# Side-chain swaps in an antibody against a bacterial Ig-like domain

Our target was the bacterial Ig-like domain-containing protein from a Gemmatimonadota bacterium.

Target sequence: MIRRIFPIILLAACAASGESDLDPGLSLTTEPAVAAAGQSVTLSLNNQTAWPVGYNLCTSLLERESGGNWEPVREDRICTMELRMLAPEADTQEQLELPTTLEPGTYRFSANVEDRGSIEQISSEPFEVR

Starting antibody Fv: VH: EVQLQESGPSLVKPSQTLSLTCSVTGDSITFDFLSWIRKFPGNKLEYMGYILSDGSTFYHPSLKSRISITRDTSKNQYYLQLNSVTTEDTATYYCASGFLKVWGAGTTVTVSS VL: DIVLTQSPATLSVTPGDSVSLSCRASQSIDKNLHWYQQKSHESPRLLIKYASILESGIPSRFSGSGSGTDFTLSINSVETEDFGMYFCQQSYGQLITFGGGTKLEIK

Modelled complex:
Amino acid sequence: MIRRIFPIILLAACAASGESDLDPGLSLTTEPAVAAAGQSVTLSLNNQTAWPVGYNLCTSLLERESGGNWEPVREDRICTMELRMLAPEADTQEQLELPTTLEPGTYRFSANVEDRGSIEQISSEPFEVR
Amino acid sequence: EVQLQESGPSLVKPSQTLSLTCSVTGDSITFDFLSWIRKFPGNKLEYMGYILSDGSTFYHPSLKSRISITRDTSKNQYYLQLNSVTTEDTATYYCASGFLKVWGAGTTVTVSS
Amino acid sequence: DIVLTQSPATLSVTPGDSVSLSCRASQSIDKNLHWYQQKSHESPRLLIKYASILESGIPSRFSGSGSGTDFTLSINSVETEDFGMYFCQQSYGQLITFGGGTKLEIK
């Protein structure tokens, strides 16, 4: 798995698109774009590649933007280690509840996907918590 | 490419605490799960538990009272602690990640007087 | 706990034979069944994920099938490097469990 390592001098806050080192046919999105603490959000994975990908959206990492960095948020979600496979040209979604203690700010989800033997990280576009 | 390597004592006395380290090297990683698994004599595999990127943990119910999985992200290291061991804890211990695709080489621990 | 029962415990074959290994789950696990090979002094090696998807780099003589409770790993024309232990593993339940293993050995 190749992870992006950000230097101390950070990229602009808008750098968190679904475009990654993965094939451009994988995308991770969230709805709604503006949410409240404790609200459920829908996390969607879309696979427009030619290959099945492995995933588990429950284990996706919620991150908060701070000073141009993305910092993990402790969520205490209970997940199985279920490996699910997403066929080519398919999508899947999961409702994830945001922590009730979540501070206002800019957030994203990052998920690990297994693509043709490699584990790749994909991030959603940012969303706001108010 | 991610590589995992377990380290720790090969011999531990009954009633003591077994402490193991999983060191992560290679490509930069963030896995949803870092898991500990052990293989007993006789080729029985047991999933012990995991730690997630946010620090939350899950443990095998039979181990829950005596197991701890922790991490130090600044060192890229993950730790297994198993208290009050008995000879039944003799096993080869593995760390694994990536939906149990990437495994360490394993470290054999004997619990004996 | 979800119990995985593998059979046979030992399978003795000559290179070139085709074989099938069985894994049966104590409850439906959909397709959340994965197959591993483990040779002496090595870590487990993932062969088949999600019942039937061949892991990258694994020879095409390996295949998997099944859904629900009954799963099969097939090896078409066994080669000498295929001898060793084979484990099934489920990730459907909150607790991951493994089967007891099938030893594939030379006749």
């Amino acid at each position: 798995m190749i992870r992006r390592i950000f230097p101390i001098i950070l990229l602009a806050a808008c750098a968190a698109s679904g475009e990654s080192d993965l094939d451009p046919g994988l995308s991770l999105t969230t709805e709604p774009a503006v949410a409240a603490a404790g609200q459920s959000v829908t996390l969607s994975l879309n696979n427009q590649t030619a290959w099945p990908v492995g995933y588990n959206l429950c284990t996706s990492l919620l991150e908060r933007e701070s000073g141009g960095n993305w910092e993990p948020v402790r969520e205490d979600r209970i997940c199985t280690m279920e490996l699910r496979m997403l066929a080519p040209e398919a999508d899947t979604q999961e409702q994830l509840e945001l922590p009730t203690t979540l501070e206002p700010g800019t957030y994203r989800f990052s998920a690990n996907v297994e693509d043709r033997g490699s584990i790749e990280q994909i991030s959603s576009e940012p969303f706001e918590v108010r | 490419e991610v590589q995992l390597q377990e380290s720790g004592p090969s011999l531990v006395k009954p009633s003591q605490t077994l402490s193991l380290t999983c060191s992560v090297t290679g490509d930069s990683i963030t896995f949803d799960f870092l898991s500990w698994i052990r293989k007993f004599p006789g080729n029985k595999l047991e999933y012990m538990g995991y730690i997630l990127s946010d620090g939350s943990t899950f443990y095998h119910p039979s181990l829950k009272s005596r197991i701890s999985i922790t991490r130090d992200t600044s060192k890229n290291q993950y730790y297994l602690q198993l208290n009050s061991v008995t000879t039944e804890d003799t096993a080869t211990y593995y760390c694994a990640s990536g939906f149990l695709k990437v495994w360490g080489a394993g470290t054999t621990v004997t619990v004996s007087s | 706990d979800i119990v995985l029962t593998q059979s046979p415990a030992t399978l003795s074959v000559t290179p070139g034979d085709s074989v099938s290994l069985s894994c049966r789950a104590s409850q439906s696990i959909d397709k959340n069944l994965h197959w591993y090979q483990q040779k002496s002094h090595e870590s487990p090696r993932l062969l088949i994920k999600y019942a039937s998807i061949l892991e990258s780099g694994i020879p095409s003589r390996f295949s998997g099938s099944g859904s629900g409770t009954d799963f099969t790993l097939s090896i078409n024309s066994v080669e000498t490097e295929d001898f060793g232990m084979y484990f099934c593993q489920q990730s459907y339940g909150q607790l991951i469990t493994f089967g007891g293993g099938t030893k594939l050995e030379i006749k």

Nothing here rests on binding measurements: every structure and every outcome was predicted.

1. The first step took H:phenylalanine 31 to histidine and H:aspartate 54 to glycine (H: and L: mark the sequentially numbered heavy and light chains; unprefixed residues are the target's). The phenylalanine had grazed Asn112, while the aspartate lay against Arg74 and hydrogen-bonded to the backbone of Glu75 and Asp76. The pair ranked higher and became the current lead. H:His31 hydrogen-bonded to Gln121 and, through its backbone, to Asn112, and H:Gly54 bonded backbone to backbone with Glu75. Histidine probably suited that polar patch, though either swap could have been responsible.

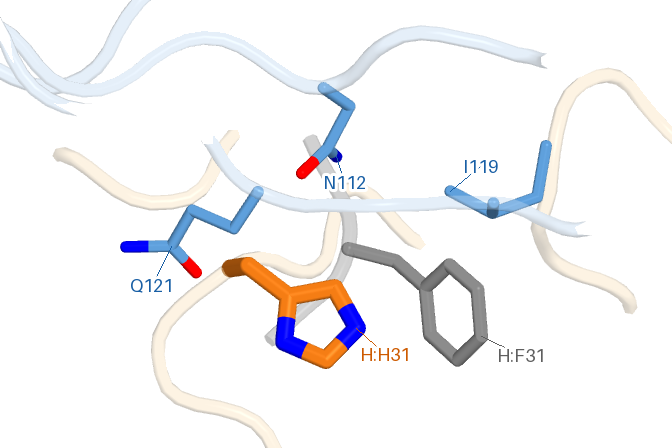
H:phenylalanine 31 to histidine near Asn112, Ile119 and Gln121, with the old side chain gray, the new one orange and the target blue. Throughout, dashed lines are the polar contacts of just the one model drawn; a bond that most other predictions lack is treated as absent in the text.

2. Next came H:tyrosine 50 to tryptophan and H:serine 53 to leucine, both in CDR-H2. The tyrosine had hydrogen-bonded to the Cys79 backbone and rested on Met81; the serine touched Leu61. This design was expected to be a weaker binder. The antibody shifted, and H:Trp50 met Thr59 and Met81 without the Cys79 bond, a plausible cost, while H:Leu53 only brushed Leu61.

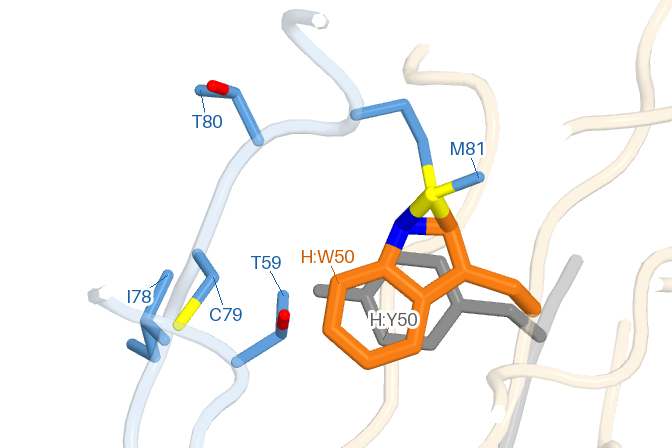
H:tyrosine 50 to tryptophan beside Thr59, Cys79 and Met81.

3. A single swap, H:serine 56 to lysine, replaced a residue that touched Asp76 and hydrogen-bonded to the Arg77 backbone. It ranked lower. Lysine still touched Asp76 but formed no salt bridge, so apparently nothing repaid the lost hydrogen bond.

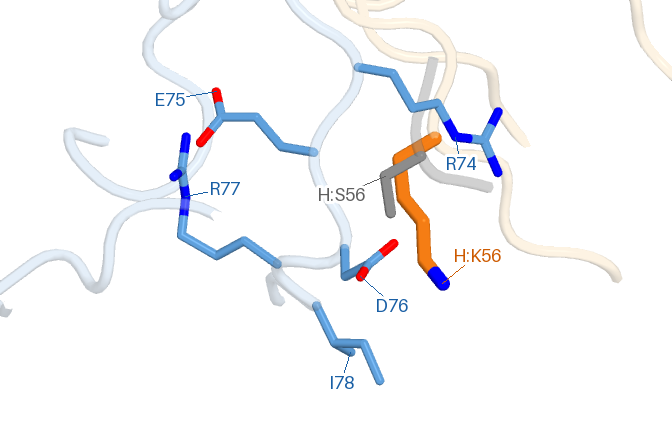
H:serine 56 to lysine near Asp76 and Arg77.

4. Over in CDR-L3, the swap was L:glutamine 94 to leucine. The glutamine had only skimmed Ile78, Cys79 and Thr80. Expected to be a stronger binder, this variant took over as the current lead. Leucine settled against Ile78 and Thr80, probably covering nonpolar surface better than the amide had.

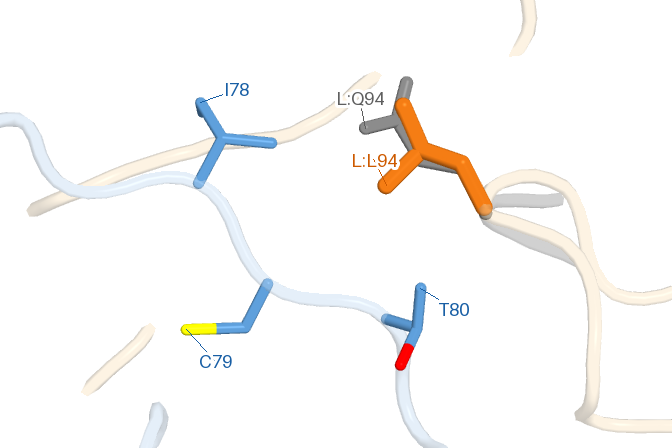
L:glutamine 94 to leucine with Ile78, Cys79 and Thr80.

5. This step combined H:threonine 30 to serine with H:glycine 54 to glutamate. The threonine had no lasting contact, and the glycine held its backbone bond to Glu75. The result ranked far lower. H:Ser30 remained unengaged, while H:Glu54 touched Leu61, bonded to Glu75 and formed a salt bridge with Arg74. Those attractive-looking contacts did not explain the drop.

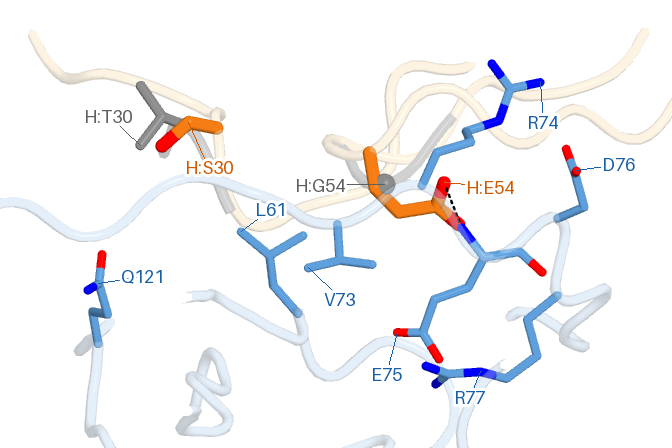
H:glycine 54 to glutamate and H:threonine 30 to serine, with Leu61, Arg74, Glu75 and Gln121.

6. Then came H:tyrosine 50 to alanine and L:isoleucine 53 to methionine. The tyrosine had engaged Cys79 and Met81, the isoleucine Met85. A weaker binder was expected. L:Met53 reached Pro52 as well as Met85, but H:Ala50 lost Cys79 and scarcely reached Met81. Removing the ring and its hydroxyl likely outweighed the added contact.

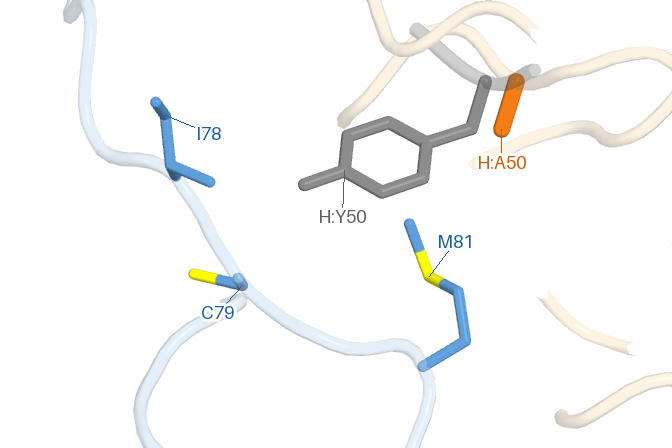
H:tyrosine 50 to alanine near Ile78, Cys79 and Met81.

7. Here H:tyrosine 50 to tryptophan accompanied H:glycine 54 to glutamate, replacing residues bonded to the backbone at Cys79 and Glu75, respectively. The combination ranked far lower. The antibody could not be placed reliably, leaving no contacts to interpret, although each swap had already appeared in a lower-ranked design.

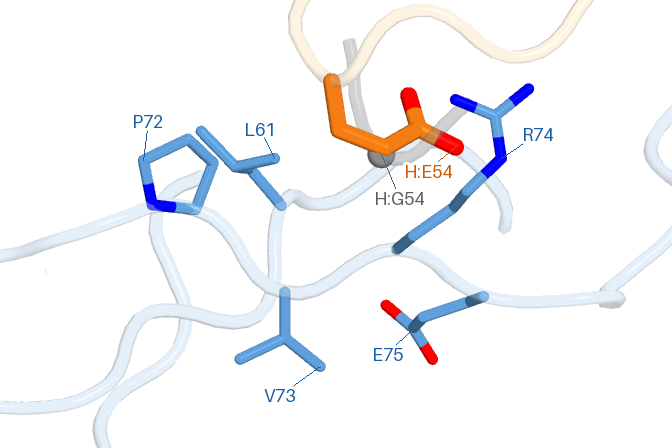
H:glycine 54 to glutamate with Leu61, Arg74 and Glu75.

8. In CDR-L1, L:asparagine 32 to lysine changed a residue that hydrogen-bonded to Glu82 and the Leu83 backbone. The variant was expected to be a weaker binder. Lysine made a salt bridge with Glu82, but the asparagine's bonds went, as did the backbone bond from L:Ser91 to Glu82 and some packing around Leu83. Close fit seemed to matter more here than opposite charge.

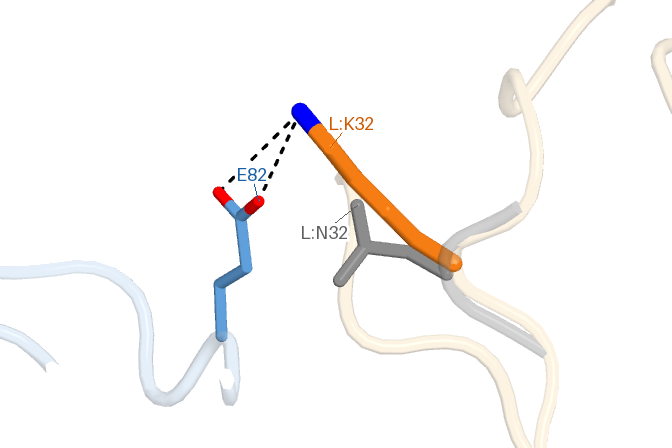
L:asparagine 32 to lysine beside Glu82, with the old binder laid onto the new pose.

9. Back in CDR-H2, the swap was H:serine 56 to valine. The serine had bonded to the backbone of Asp76 and Arg77. Valine ranked lower. It leaned on Asp76 and Ile78 without those bonds, and H:Gly54 lost its bond to Glu75. Together with the lysine result, this suggested that the small hydroxyl side chain suited the target's exposed backbone.

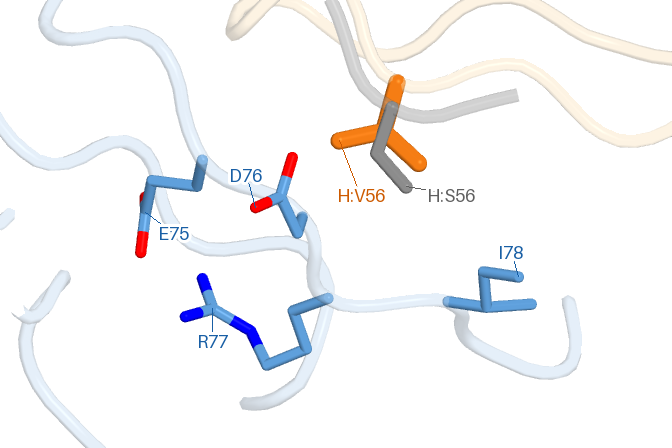
H:serine 56 to valine near Asp76, Arg77 and Ile78.

10. Two aromatic residues changed together: H:phenylalanine 33 to isoleucine and H:tyrosine 50 to isoleucine. Both had pressed on Met81, and the tyrosine also held Cys79. The expectation was a far weaker binder. No dependable pose emerged, so a disrupted pocket around Met81 remained only a guess.

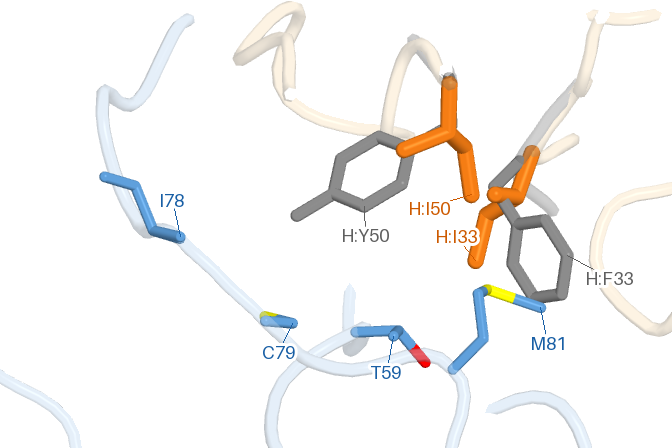
H:phenylalanine 33 to isoleucine and H:tyrosine 50 to isoleucine, with Thr59, Cys79 and Met81.

11. This step paired H:leucine 52 to asparagine with H:glycine 54 to serine. The leucine had rested against Thr59 and Cys79, and the glycine bonded to Glu75. The design ranked lower. H:Asn52 found no stable partner, H:Ser54 only grazed Leu61 and the loop around Arg74, and H:Ser56 traded its Arg77 bond for one to Glu75. The lost packing may have been the cost.

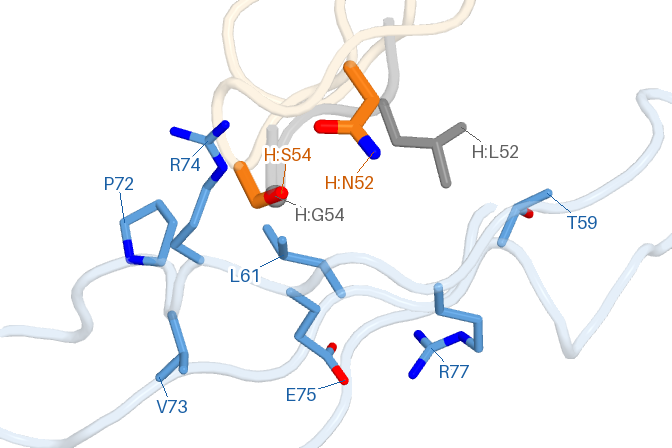
H:leucine 52 to asparagine and H:glycine 54 to serine, near Thr59, Leu61 and Glu75.

12. The same positions changed again, now H:leucine 52 to glutamine and H:glycine 54 to serine, starting from those same contacts with Thr59, Cys79 and Glu75. This version ranked higher and became the current lead. H:Gln52 kept hold of Cys79, H:Ser54 again made only glancing contact, and H:His31 lost its bonds to Asn112 and Gln121. Only H:52 differed from the previous attempt, so glutamine's extra reach probably explained its advantage over asparagine.

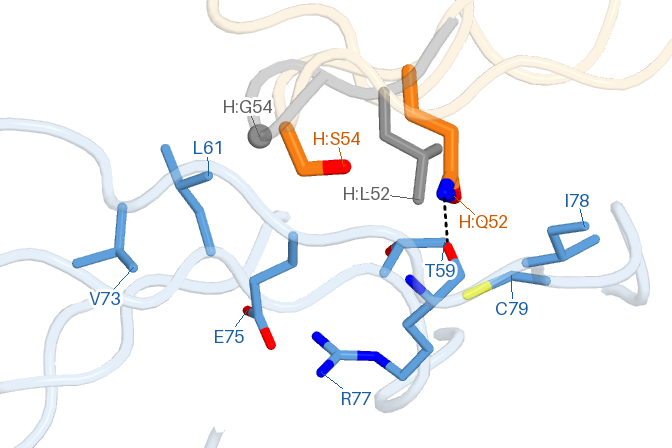
H:leucine 52 to glutamine and H:glycine 54 to serine, near Glu75, Arg77 and Cys79.

13. Next were H:threonine 30 to lysine and, in CDR-H3, H:phenylalanine 99 to tyrosine. The threonine's backbone had bonded to Asn112; the phenylalanine touched Asn56 and Met81. The ranking was about unchanged, and the current lead stayed. H:Lys30 kept the backbone bond, which needed no particular side chain, and H:Tyr99 kept only Met81. Gains around H:His31 may have balanced losses along the light chain.

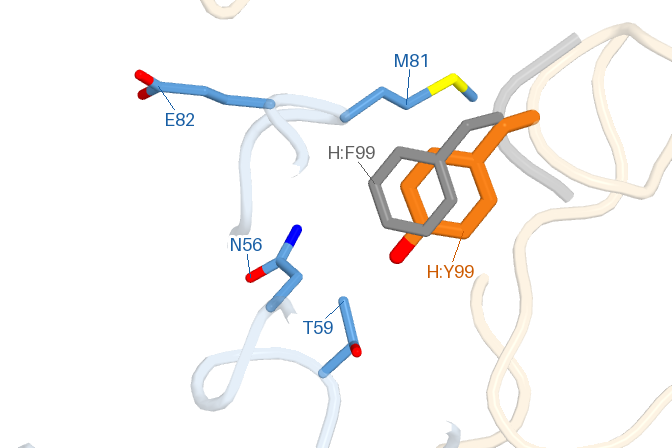
H:phenylalanine 99 to tyrosine beside Asn56 and Met81.

14. Two charged residues followed: H:aspartate 32 to leucine and L:lysine 49 to arginine. The aspartate had touched Thr59 and hydrogen-bonded to Asn112, while the framework lysine formed a salt bridge with Glu114. This design was expected to be a much weaker binder. L:Arg49 kept the bridge and touched Leu83, but H:Leu32 lost steady contact, and its neighbors found new partners in Pro72, Leu61 and Glu63. A displaced CDR-H1 seemed the likelier cause, though neither swap was tested alone.

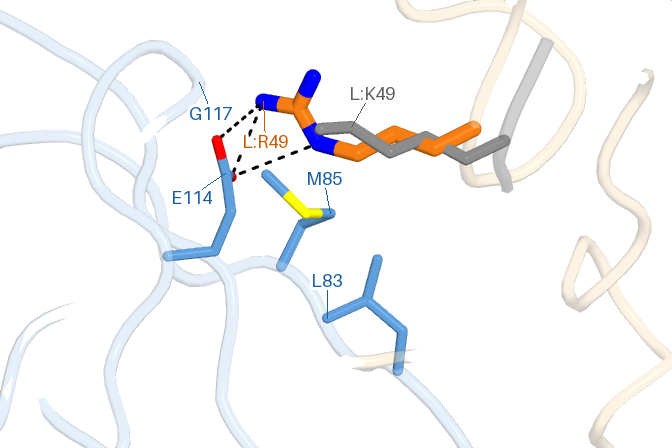
L:lysine 49 to arginine with Leu83, Met85 and Glu114.

15. H:phenylalanine 99 to tyrosine returned, this time with L:tyrosine 50 to serine. The heavy-chain ring had contacted Asn56 and Met81, the light-chain ring Leu83 and Met85. The pair ranked higher and was carried forward as the current lead. H:Tyr99 stayed on Met81 and hydrogen-bonded to Asn56, while L:Ser50 made no lasting contact. Since the same tyrosine had brought no net gain alongside H:Lys30, the benefit may have depended on trimming the light-chain ring.

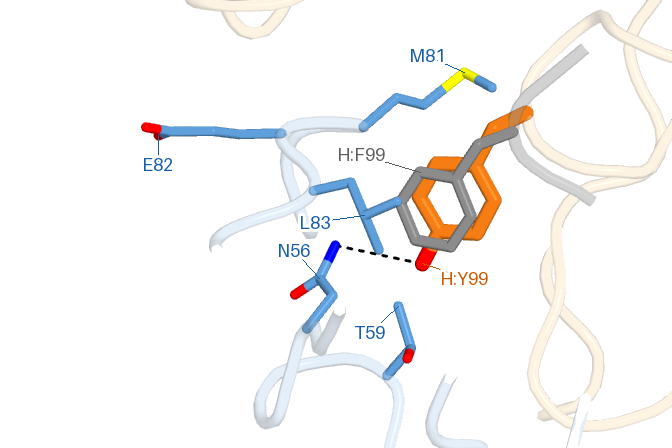
H:phenylalanine 99 to tyrosine among Asn56, Met81 and Leu83.

16. In CDR-L3, the swaps were L:serine 91 to glycine and L:tyrosine 92 to lysine. The serine had touched Met81 and bonded backbone to backbone with Glu82; the tyrosine skimmed Thr80 and Glu82. Expected binding was about the same, and neither swap was kept. L:Lys92 formed a salt bridge with Glu82, and L:Asp30 no longer sat near that like charge, but L:Gly91 lost the backbone bond. These effects plausibly canceled.

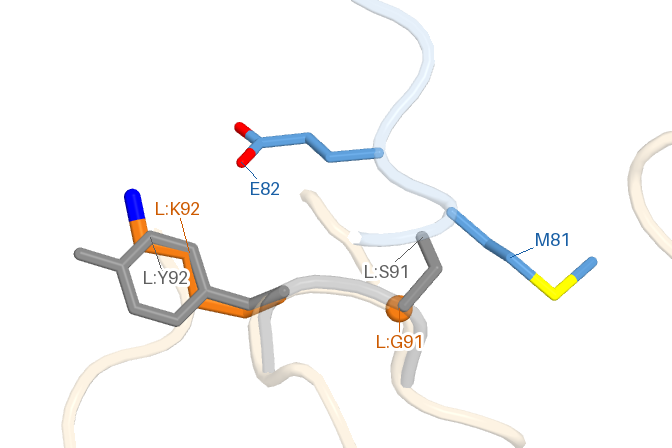
L:serine 91 to glycine and L:tyrosine 92 to lysine, beside Met81 and Glu82.

17. The swap H:tyrosine 99 to serine replaced a residue that bonded to Asn56 and lay against Met81. It ranked lower than the current lead. Serine lost Asn56 and hardly touched Met81, suggesting that a hydroxyl needed the ring's reach and bulk to be useful here.

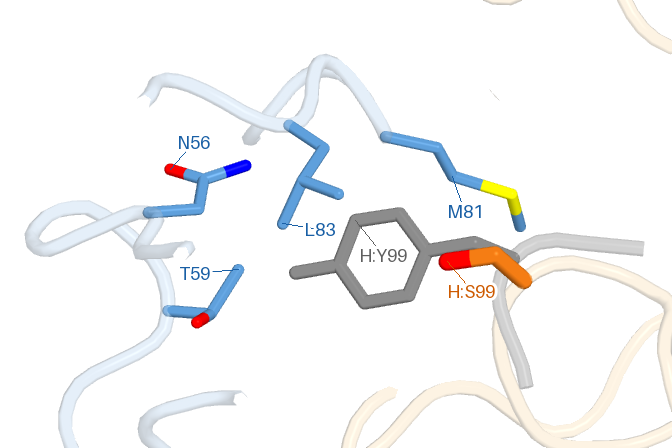
H:tyrosine 99 to serine near Asn56 and Met81.

The best design overall came from step 15 and ranked far higher than the start. It carried H:His31, H:Gln52, H:Ser54, H:Tyr99, L:Ser50 and L:Leu94, and its interface was predicted with confidence.

Final sequence: VH: EVQLQESGPSLVKPSQTLSLTCSVTGDSITHDFLSWIRKFPGNKLEYMGYIQSSGSTFYHPSLKSRISITRDTSKNQYYLQLNSVTTEDTATYYCASGYLKVWGAGTTVTVSS VL: DIVLTQSPATLSVTPGDSVSLSCRASQSIDKNLHWYQQKSHESPRLLIKSASILESGIPSRFSGSGSGTDFTLSINSVETEDFGMYFCQQSYGLLITFGGGTKLEIK

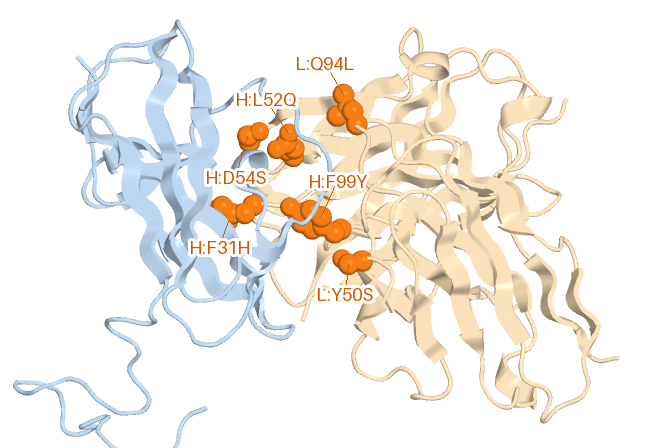
The whole final complex, with the target pale blue, the binder pale orange and side chains that differ from the start as orange spheres.

So what did this target want? The predictions favored aromatic and nonpolar side chains around Met81, including H:Phe33, H:Tyr47, H:Tyr99, H:Leu100 and L:Ile96, with L:Leu94 covering Ile78 and Thr80. Along the loop from Glu75 to Cys79, they favored partners for the target's backbone: tyrosine at H:50, glutamine rather than asparagine at H:52, a small residue at H:54 and serine at H:56. Polar contacts completed the site, with H:His31 at Ser110 and Asn112, H:Tyr99 at Asn56, L:Asn32 and L:Ser91 at Glu82, and L:Lys49 at Glu114.

Single swaps argued against lysine or valine at H:56, lysine at L:32 and serine at H:99. Paired swaps argued, less directly, against replacing H:Tyr50, putting glutamate at H:54 or putting leucine at H:32. No design that added a salt bridge ranked higher, so the predictions favored preserving backbone hydrogen bonds and close packing over adding charge pairs.